# Mutating a minibinder against a GYD domain-containing protein

A lone tyrosine stood out in the target site, lying on a strand among aliphatic side chains and helices rich in alanine and serine. The target was a GYD domain-containing protein from Pseudomonadota, possibly one domain of a longer chain, and the binder was a three-helix design of 79 residues. All structures and outcomes described here were computed rather than measured.

Target sequence: MPKFITTGRLTKSGVDGLMAKPEDRMPALKALTDAVDAKILSYYLTTGRNDFVMITEGADMESAVSAIMVAVHSGSISDVETVQAWTSAEFAEMANTANDIVGKYQAPGS

Starting binder: SSRKRALDLMEEILDEQEAENEARGNESALSLIRAAKALARELEEELEAGVDEDSPSSKKKFGTLAFMVIFILAFFPAN

Computed backbone of the complex, before any changes:
Amino acid sequence: MPKFITTGRLTKSGVDGLMAKPEDRMPALKALTDAVDAKILSYYLTTGRNDFVMITEGADMESAVSAIMVAVHSGSISDVETVQAWTSAEFAEMANTANDIVGKYQAPGS
Amino acid sequence: SSRKRALDLMEEILDEQEAENEARGNESALSLIRAAKALARELEEELEAGVDEDSPSSKKKFGTLAFMVIFILAFFPAN
Repeated sequence: MPKFITTGRLTKSGVDGLMAKPEDRMPALKALTDAVDAKILSYYLTTGRNDFVMITEGADMESAVSAIMVAVHSGSISDVETVQAWTSAEFAEMANTANDIVGKYQAPGS
Repeated sequence: SSRKRALDLMEEILDEQEAENEARGNESALSLIRAAKALARELEEELEAGVDEDSPSSKKKFGTLAFMVIFILAFFPAN
């Protein structure tokens, strides 16, 4: 299942929404993600150049990009960056593939 | 079907979020909510018409809807 890390900024509309009903949204988010076969692995509001980071698992990059475009268009969030992410175990498999390629390229005189 | 149940849940969330954001006048939230409701309605019509829910087009629309609703709950928790 692919994982995505999404960061960005809250617009005035986003801040207004949070201030209007300040509560922990994770229970509602979990109920939704259980129903759609997806997961929110982490969700934080942050200081610095970005205002939030969300890590999800499920769906695909095209679906995530389409949803982000609509959210940005609506004026809900801004300055959004989404990247795909892998666990260290998953990255180790990519490294094994790289080692196999290097090994073939480095193979002695075969 | 599990997709129908997911669509029903998402539409309940969207109706609730729409009512709350109408009361607050949060136009950006309403724009996103209404776009999501339109997509949910389209997917409901596809199911009623017997469209293959596992087709690439249908799966992309469903995934997009799911992410849109996640964003609505995360960033526009409503008034």

Each variant was built on the working design, meaning the best design found up to that point.

## 1. Q17Y+S28H+T64L+P77S

The predicted interaction between the target and the Q17Y+S28H+T64L+P77S variant suffered severely. Binder S28, in helix 2, had hydrogen-bonded to the backbone of target S74. Binder T64 had rested on target S66 and A67, and binder P77 on target G17, while Q17 had no regular partner. The variant could not be placed reliably, so the cause remained unclear and the starting design was kept.

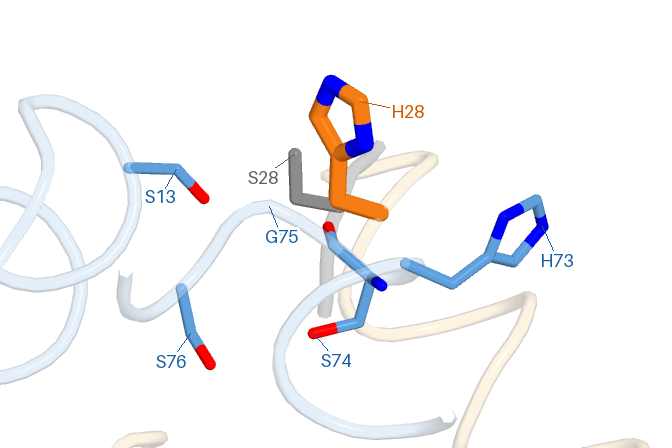
S28H near target S74 and G75, with the old side chain in gray, the new one in orange and target residues in blue. In every panel, a dashed line is a polar contact in that particular model; some don't hold up in repeat predictions, and the text doesn't count them.

## 2. F67Y+A78S

The computed effect of F67Y+A78S on binding was positive. In helix 3, Y67 preserved the phenylalanine's packing against target T56, A59, S63, A64 and A67, and added hydrogen bonds to target T56 and the G58 backbone. In the binder's tail, S78 formed a backbone hydrogen bond to target K21, which alanine had only grazed. Either change may have helped, and both entered the working design.

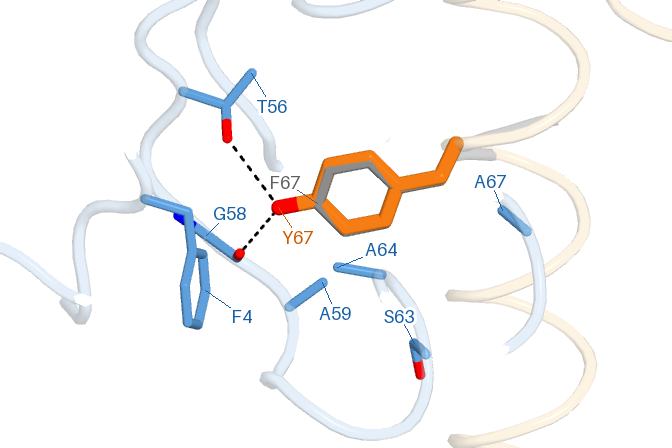
F67Y beside target T56, G58 and A59.

## 3. N26G+L32Y+F62Q+S78Y

The N26G+L32Y+F62Q+S78Y variant's predicted affinity decreased sharply. G26 lost the binder loop's hydrogen bonds to target S13, and Q62 lost contact with target V36, although Y78 still bonded to target K21. In helix 2, Y32 reached beyond target V70 and A71 to S74, while binder S28 and S31 lost packing, which suggested crowding by the ring. The working design was unchanged.

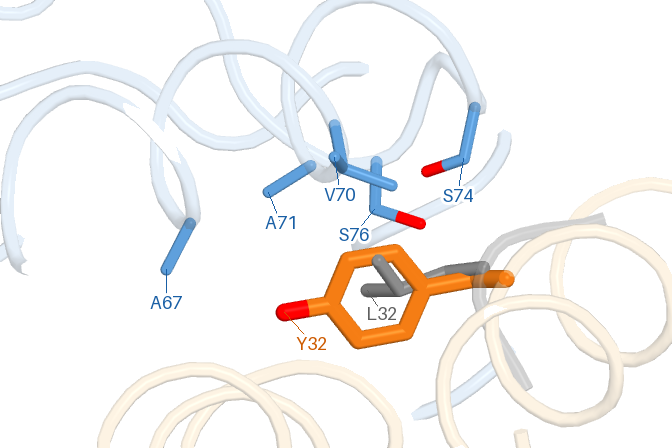
L32Y beside target V70, A71 and S74.

## 4. N26T+A29N

N26T+A29N was predicted to give a much poorer binder than the working design. Binder N26 had hydrogen-bonded to target S13, and binder A29 had lightly touched target S13 and S76. A branched threonine and a larger neighbour may have fitted this edge badly, but no dependable complex emerged to show it. Neither mutation was kept.

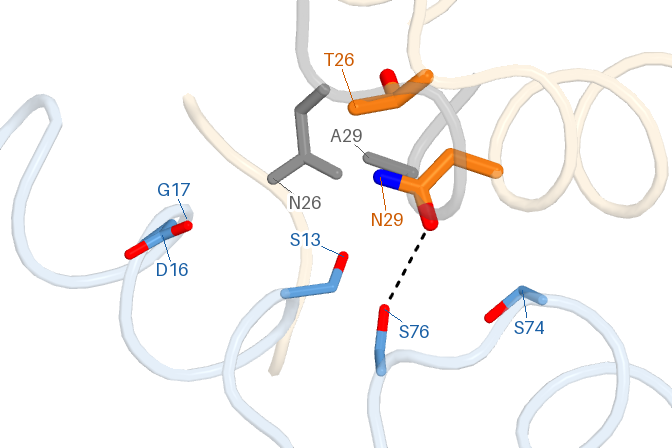
N26T and A29N near target S13, D16 and S76.

## 5. A23R+Y67S

The modelled interaction between the target and the A23R+Y67S variant benefited. Position 23, in binder helix 1, had no persistent target contact before or after. S67 gave up the tyrosine's hydrogen bonds and only brushed target A59, S63, A64 and A67. The contacts did not explain the gain, though they indicated that a ring at binder position 67 was dispensable. Both mutations were carried forward.

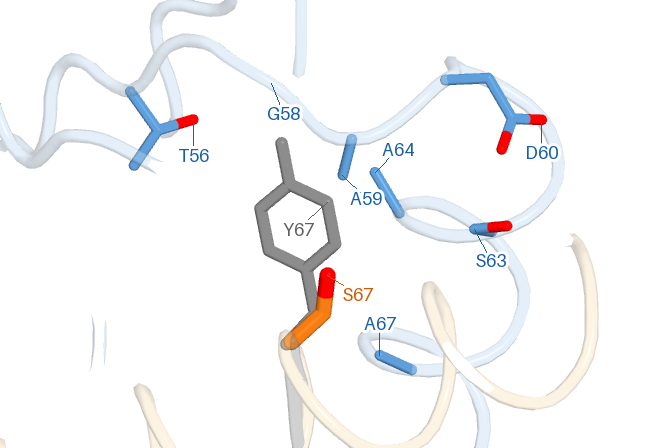
Y67S near target T56, A59 and S63.

## 6. A6I+L32F+L73F+F76Y

The predicted effect of A6I+L32F+L73F+F76Y on binding was strongly negative. I6 remained peripheral, F32 extended to target S74 and S76, and Y76 added hydrogen bonds to target S13 and S76. In helix 3, F73 lost a backbone hydrogen bond to target R25, and nearby binder I70 left target L29 and L32. Rings in place of the two leucines may have displaced neighbouring packing. The variant was set aside.

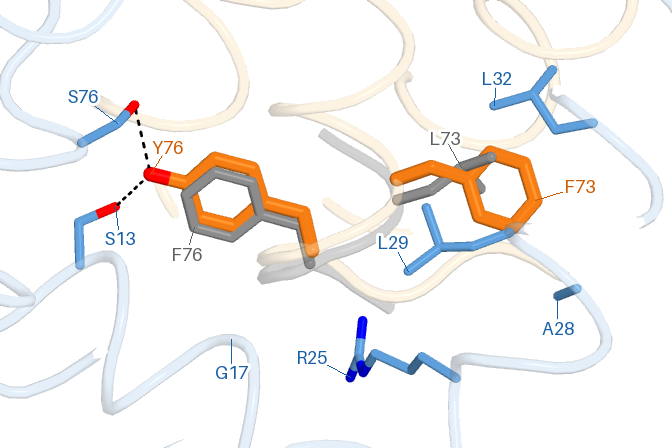
L73F and F76Y with target S13, R25, L29 and S76.

## 7. T64N+I70T

The T64N+I70T variant's computed affinity fell steeply. Both positions lay in binder helix 3, where T64 had met target S66 and A67, and I70 had nestled among target L29, L32, T33 and M54. More polar side chains probably suited these largely nonpolar contacts poorly, although no reliable binding mode was obtained. The working design stood.

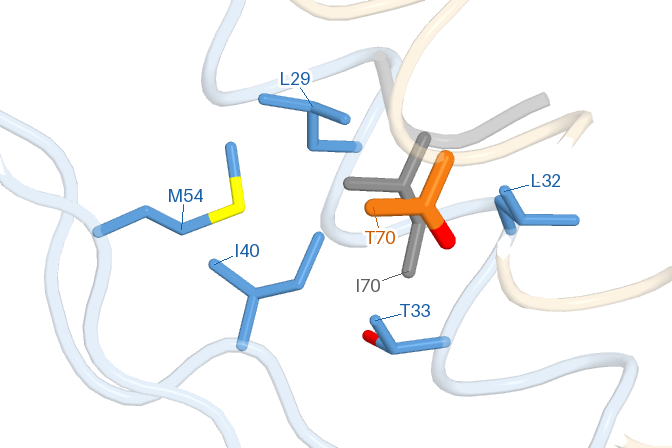
I70T among target L29, L32 and M54.

## 8. R24A+S31N+F62Y+F75A

With R24A+S31N+F62Y+F75A, binding was expected to be far weaker than with the working design. The first three residues had touched target A20, S74 and V36, respectively. Binder F75, at the end of helix 3, had filled a pocket of target L10, Y43, F52 and I77. Alanine would leave much of it empty, but the variant's placement was uncertain and no mutation could be singled out. None was retained.

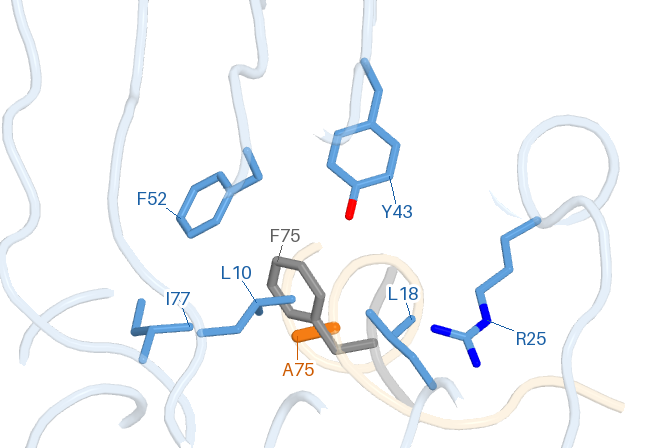
F75A among target L10, Y43, F52 and I77.

## 9. M10L+E45R+G63M+F76Y

The predicted interaction between the target and the M10L+E45R+G63M+F76Y variant improved. In helix 3, M63 laid a flexible side chain against target G58 and A59, where glycine had offered none. In the tail, Y76 retained the ring's packing and added hydrogen bonds to target S13 and S76, natural partners for a hydroxyl. Binder L10 kept contact with target V36 but not L32, and R45 had no stable partner. All four mutations joined the working design, their individual shares unresolved.

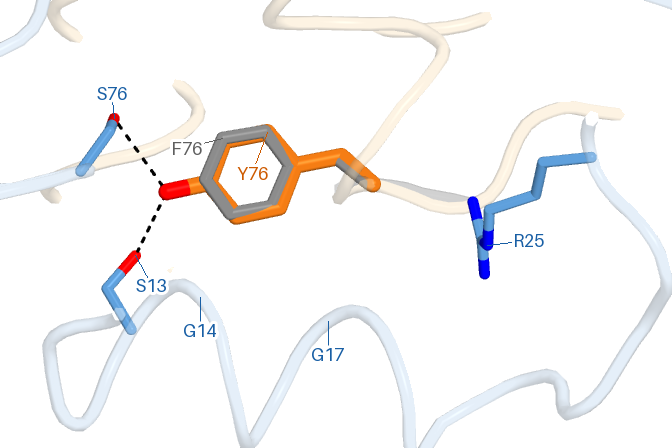
F76Y beside target S13, G17 and S76.

## 10. M63P+Y76F

The modelled effect of M63P+Y76F on binding was negative. P63 lost the packing against target G58 and A59, and proline also tends to disturb helices. F76 lacked the hydroxyl needed to bond with target S13 and S76. Either loss could have mattered, and the working design kept M63 and Y76.

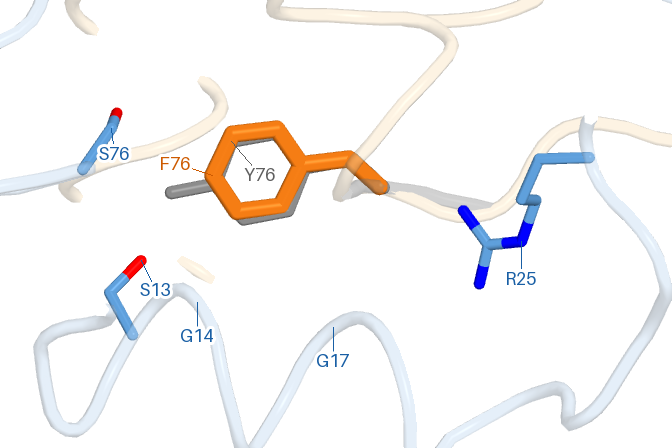
Y76F near target S13, G14 and S76.

## 11. N26Q+S67L+V69I+F75V

The N26Q+S67L+V69I+F75V variant's predicted affinity was maintained. Q26 lost the hydrogen bonds to target S13. V75 withdrew from target Y43, F52, M54 and I77, but held on to target L10 and the backbone bond with L18. Meanwhile, L67 restored packing around target A59 and S63, and I69 stayed against target L32. Gains may have offset losses, and the variant was not adopted.

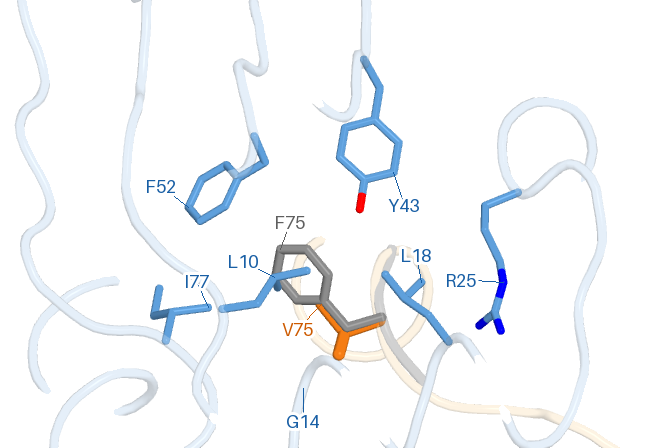
F75V with target L10, L18, Y43 and F52.

## 12. S31E+F71W

S31E+F71W gave a binder computed to be on par with the working design. In helix 2, E31 added a hydrogen bond to target H73. In helix 3, W71 kept target M54, I68, A71 and I77 as partners and exchanged A67 for T6 and F52, while binder F75 lost target Y43. The pocket appeared to accept a larger ring without net benefit, and neither mutation was kept.

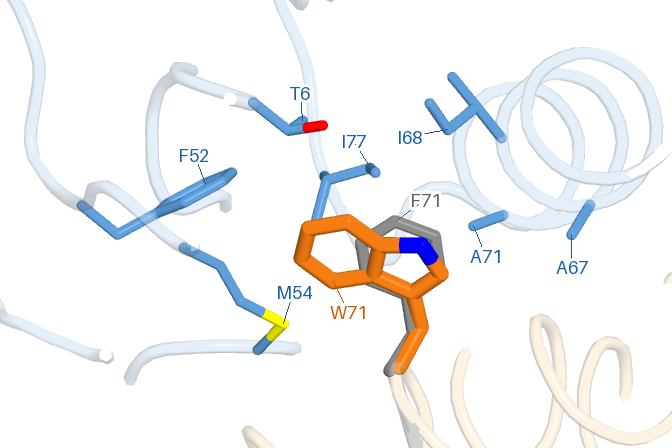
F71W among target T6, F52, M54 and I68.

## 13. L9G+A35M+T64L+Y76D

The computed interaction between the target and the L9G+A35M+T64L+Y76D variant suffered greatly. Binder L9 and A35 had been marginal to the interface, whereas T64 had sat against target S66 and A67. D76 put a short, charged group in place of the ring that had covered target G14 and G17, and G9 may have loosened helix 1. No trustworthy complex was available to separate these effects, and the variant was dropped.

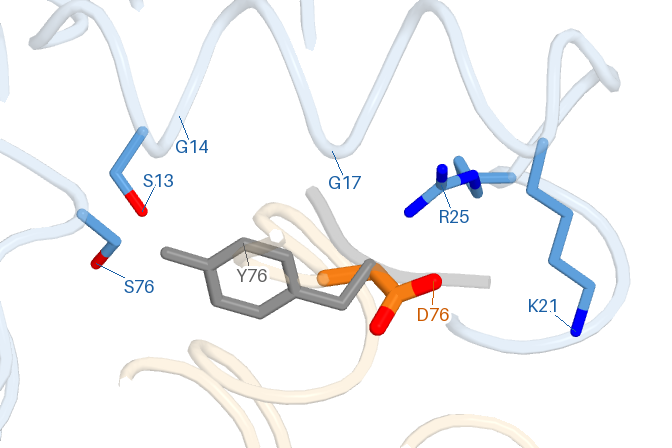
Y76D near target S13, G14, G17 and S76.

## 14. N26H+L73W

The predicted effect of N26H+L73W on binding was markedly negative. H26 traded the hydrogen bonds to target S13 for contact with target D16. W73 added target A28 to the leucine's partners, L29 and L32, but binder I70 lost target L29. That loss had also accompanied L73F, suggesting that a ring here interfered with its neighbour. The working design was retained.

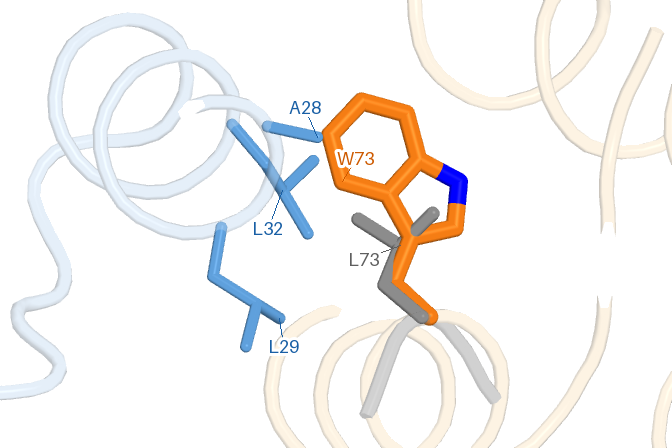
L73W beside target A28, L29 and L32.

## 15. I70Q+F71W

The I70Q+F71W variant's modelled affinity decreased. Q70 still touched target L32 but lost L29 and M54. W71 made the same contacts as in the neutral variant 12, so the likelier cause was glutamine's polar amide facing a hydrophobic patch. Neither mutation was carried forward.

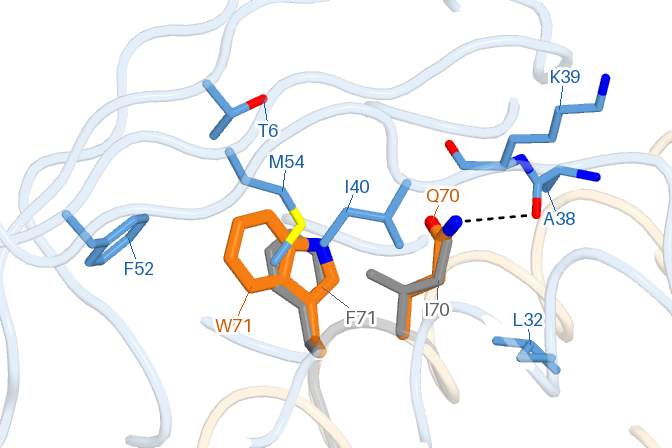
I70Q and F71W with target L32, F52 and M54.

## 16. M63G+Y76F

M63G+Y76F was predicted to give a poorer binder than the working design. Restoring these starting residues removed the packing against target G58 and A59 and the hydrogen bonds to target S13 and S76. This echoed variant 10 without a proline, supporting the value of M63, Y76 or both. The two stayed in place.

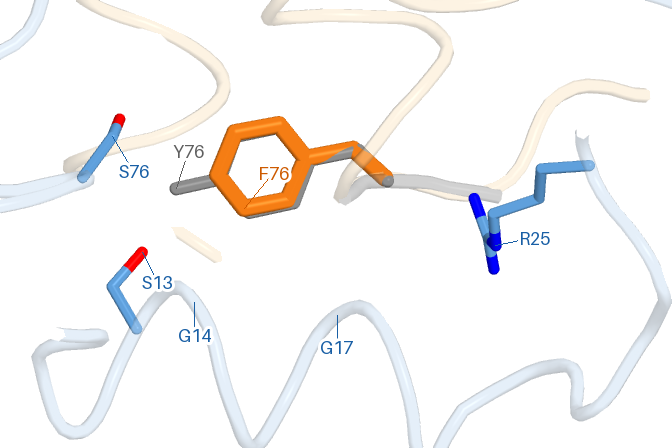
Y76F with target S13, G17, R25 and S76.

## 17. N26V+L32D

The predicted interaction between the target and the N26V+L32D variant deteriorated sharply. V26 lost its hold on target S13. D32 hydrogen-bonded to target H73 and the S74 backbone but left A71, and binder S28 and S31 lost packing. The new bonds apparently did not repay these losses or the cost of a charge beside target V70. The variant was rejected.

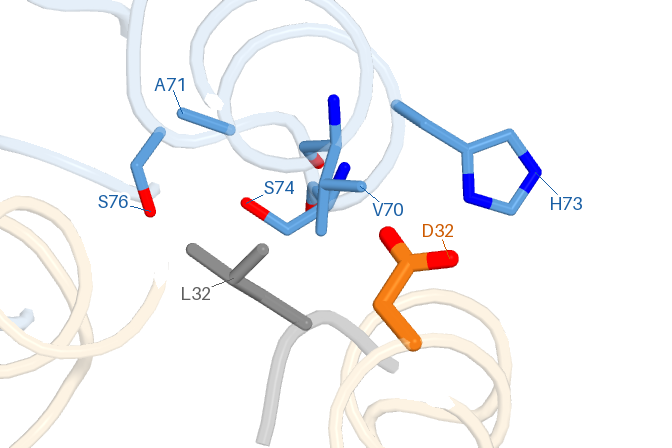
L32D near target V70, H73 and S74.

## The final design

Variant 9 was the best overall and was predicted to bind far better than the starting design, from which it differed by M10L+A23R+E45R+G63M+F67S+F76Y+A78S. Its interface was modelled with confidence.

Final binder: SSRKRALDLLEEILDEQEAENERRGNESALSLIRAAKALARELERELEAGVDEDSPSSKKKFMTLASMVIFILAFYPSN

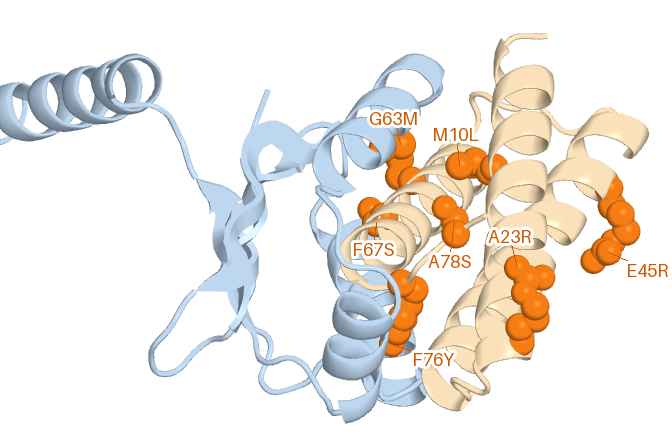
The final complex, with the target in pale blue, the binder in pale orange and side chains that differ from the start as orange spheres.

## What the target wanted from a binder

The predictions favored a hydrophobic face on binder helix 3. Aliphatic I70 and L73 covered target L29 and L32, an aromatic residue at 71 lay against target M54 and I68, and F75 occupied the pocket at target Y43. Tryptophan at 71 and valine at 75 were tolerated alongside other mutations, and position 67 accepted varied side chains.

Around this core, the predictions favored binder L32 against target V70 and A71, and the combination of M63 beside target G58 and A59 with Y76 bonding to target S13 and S76. Binder N26 also bonded to target S13, and only glutamine replaced it without a predicted decline.

The disfavored variants carried polar residues at binder position 70, rings at 73, rings or a charge at 32, leucine or asparagine at 64, alanine at 75 or aspartate at 76. Each came with other mutations, so the firmest warnings were the recurring ones: against polarity at 70 and against replacing binder L32, T64 or L73.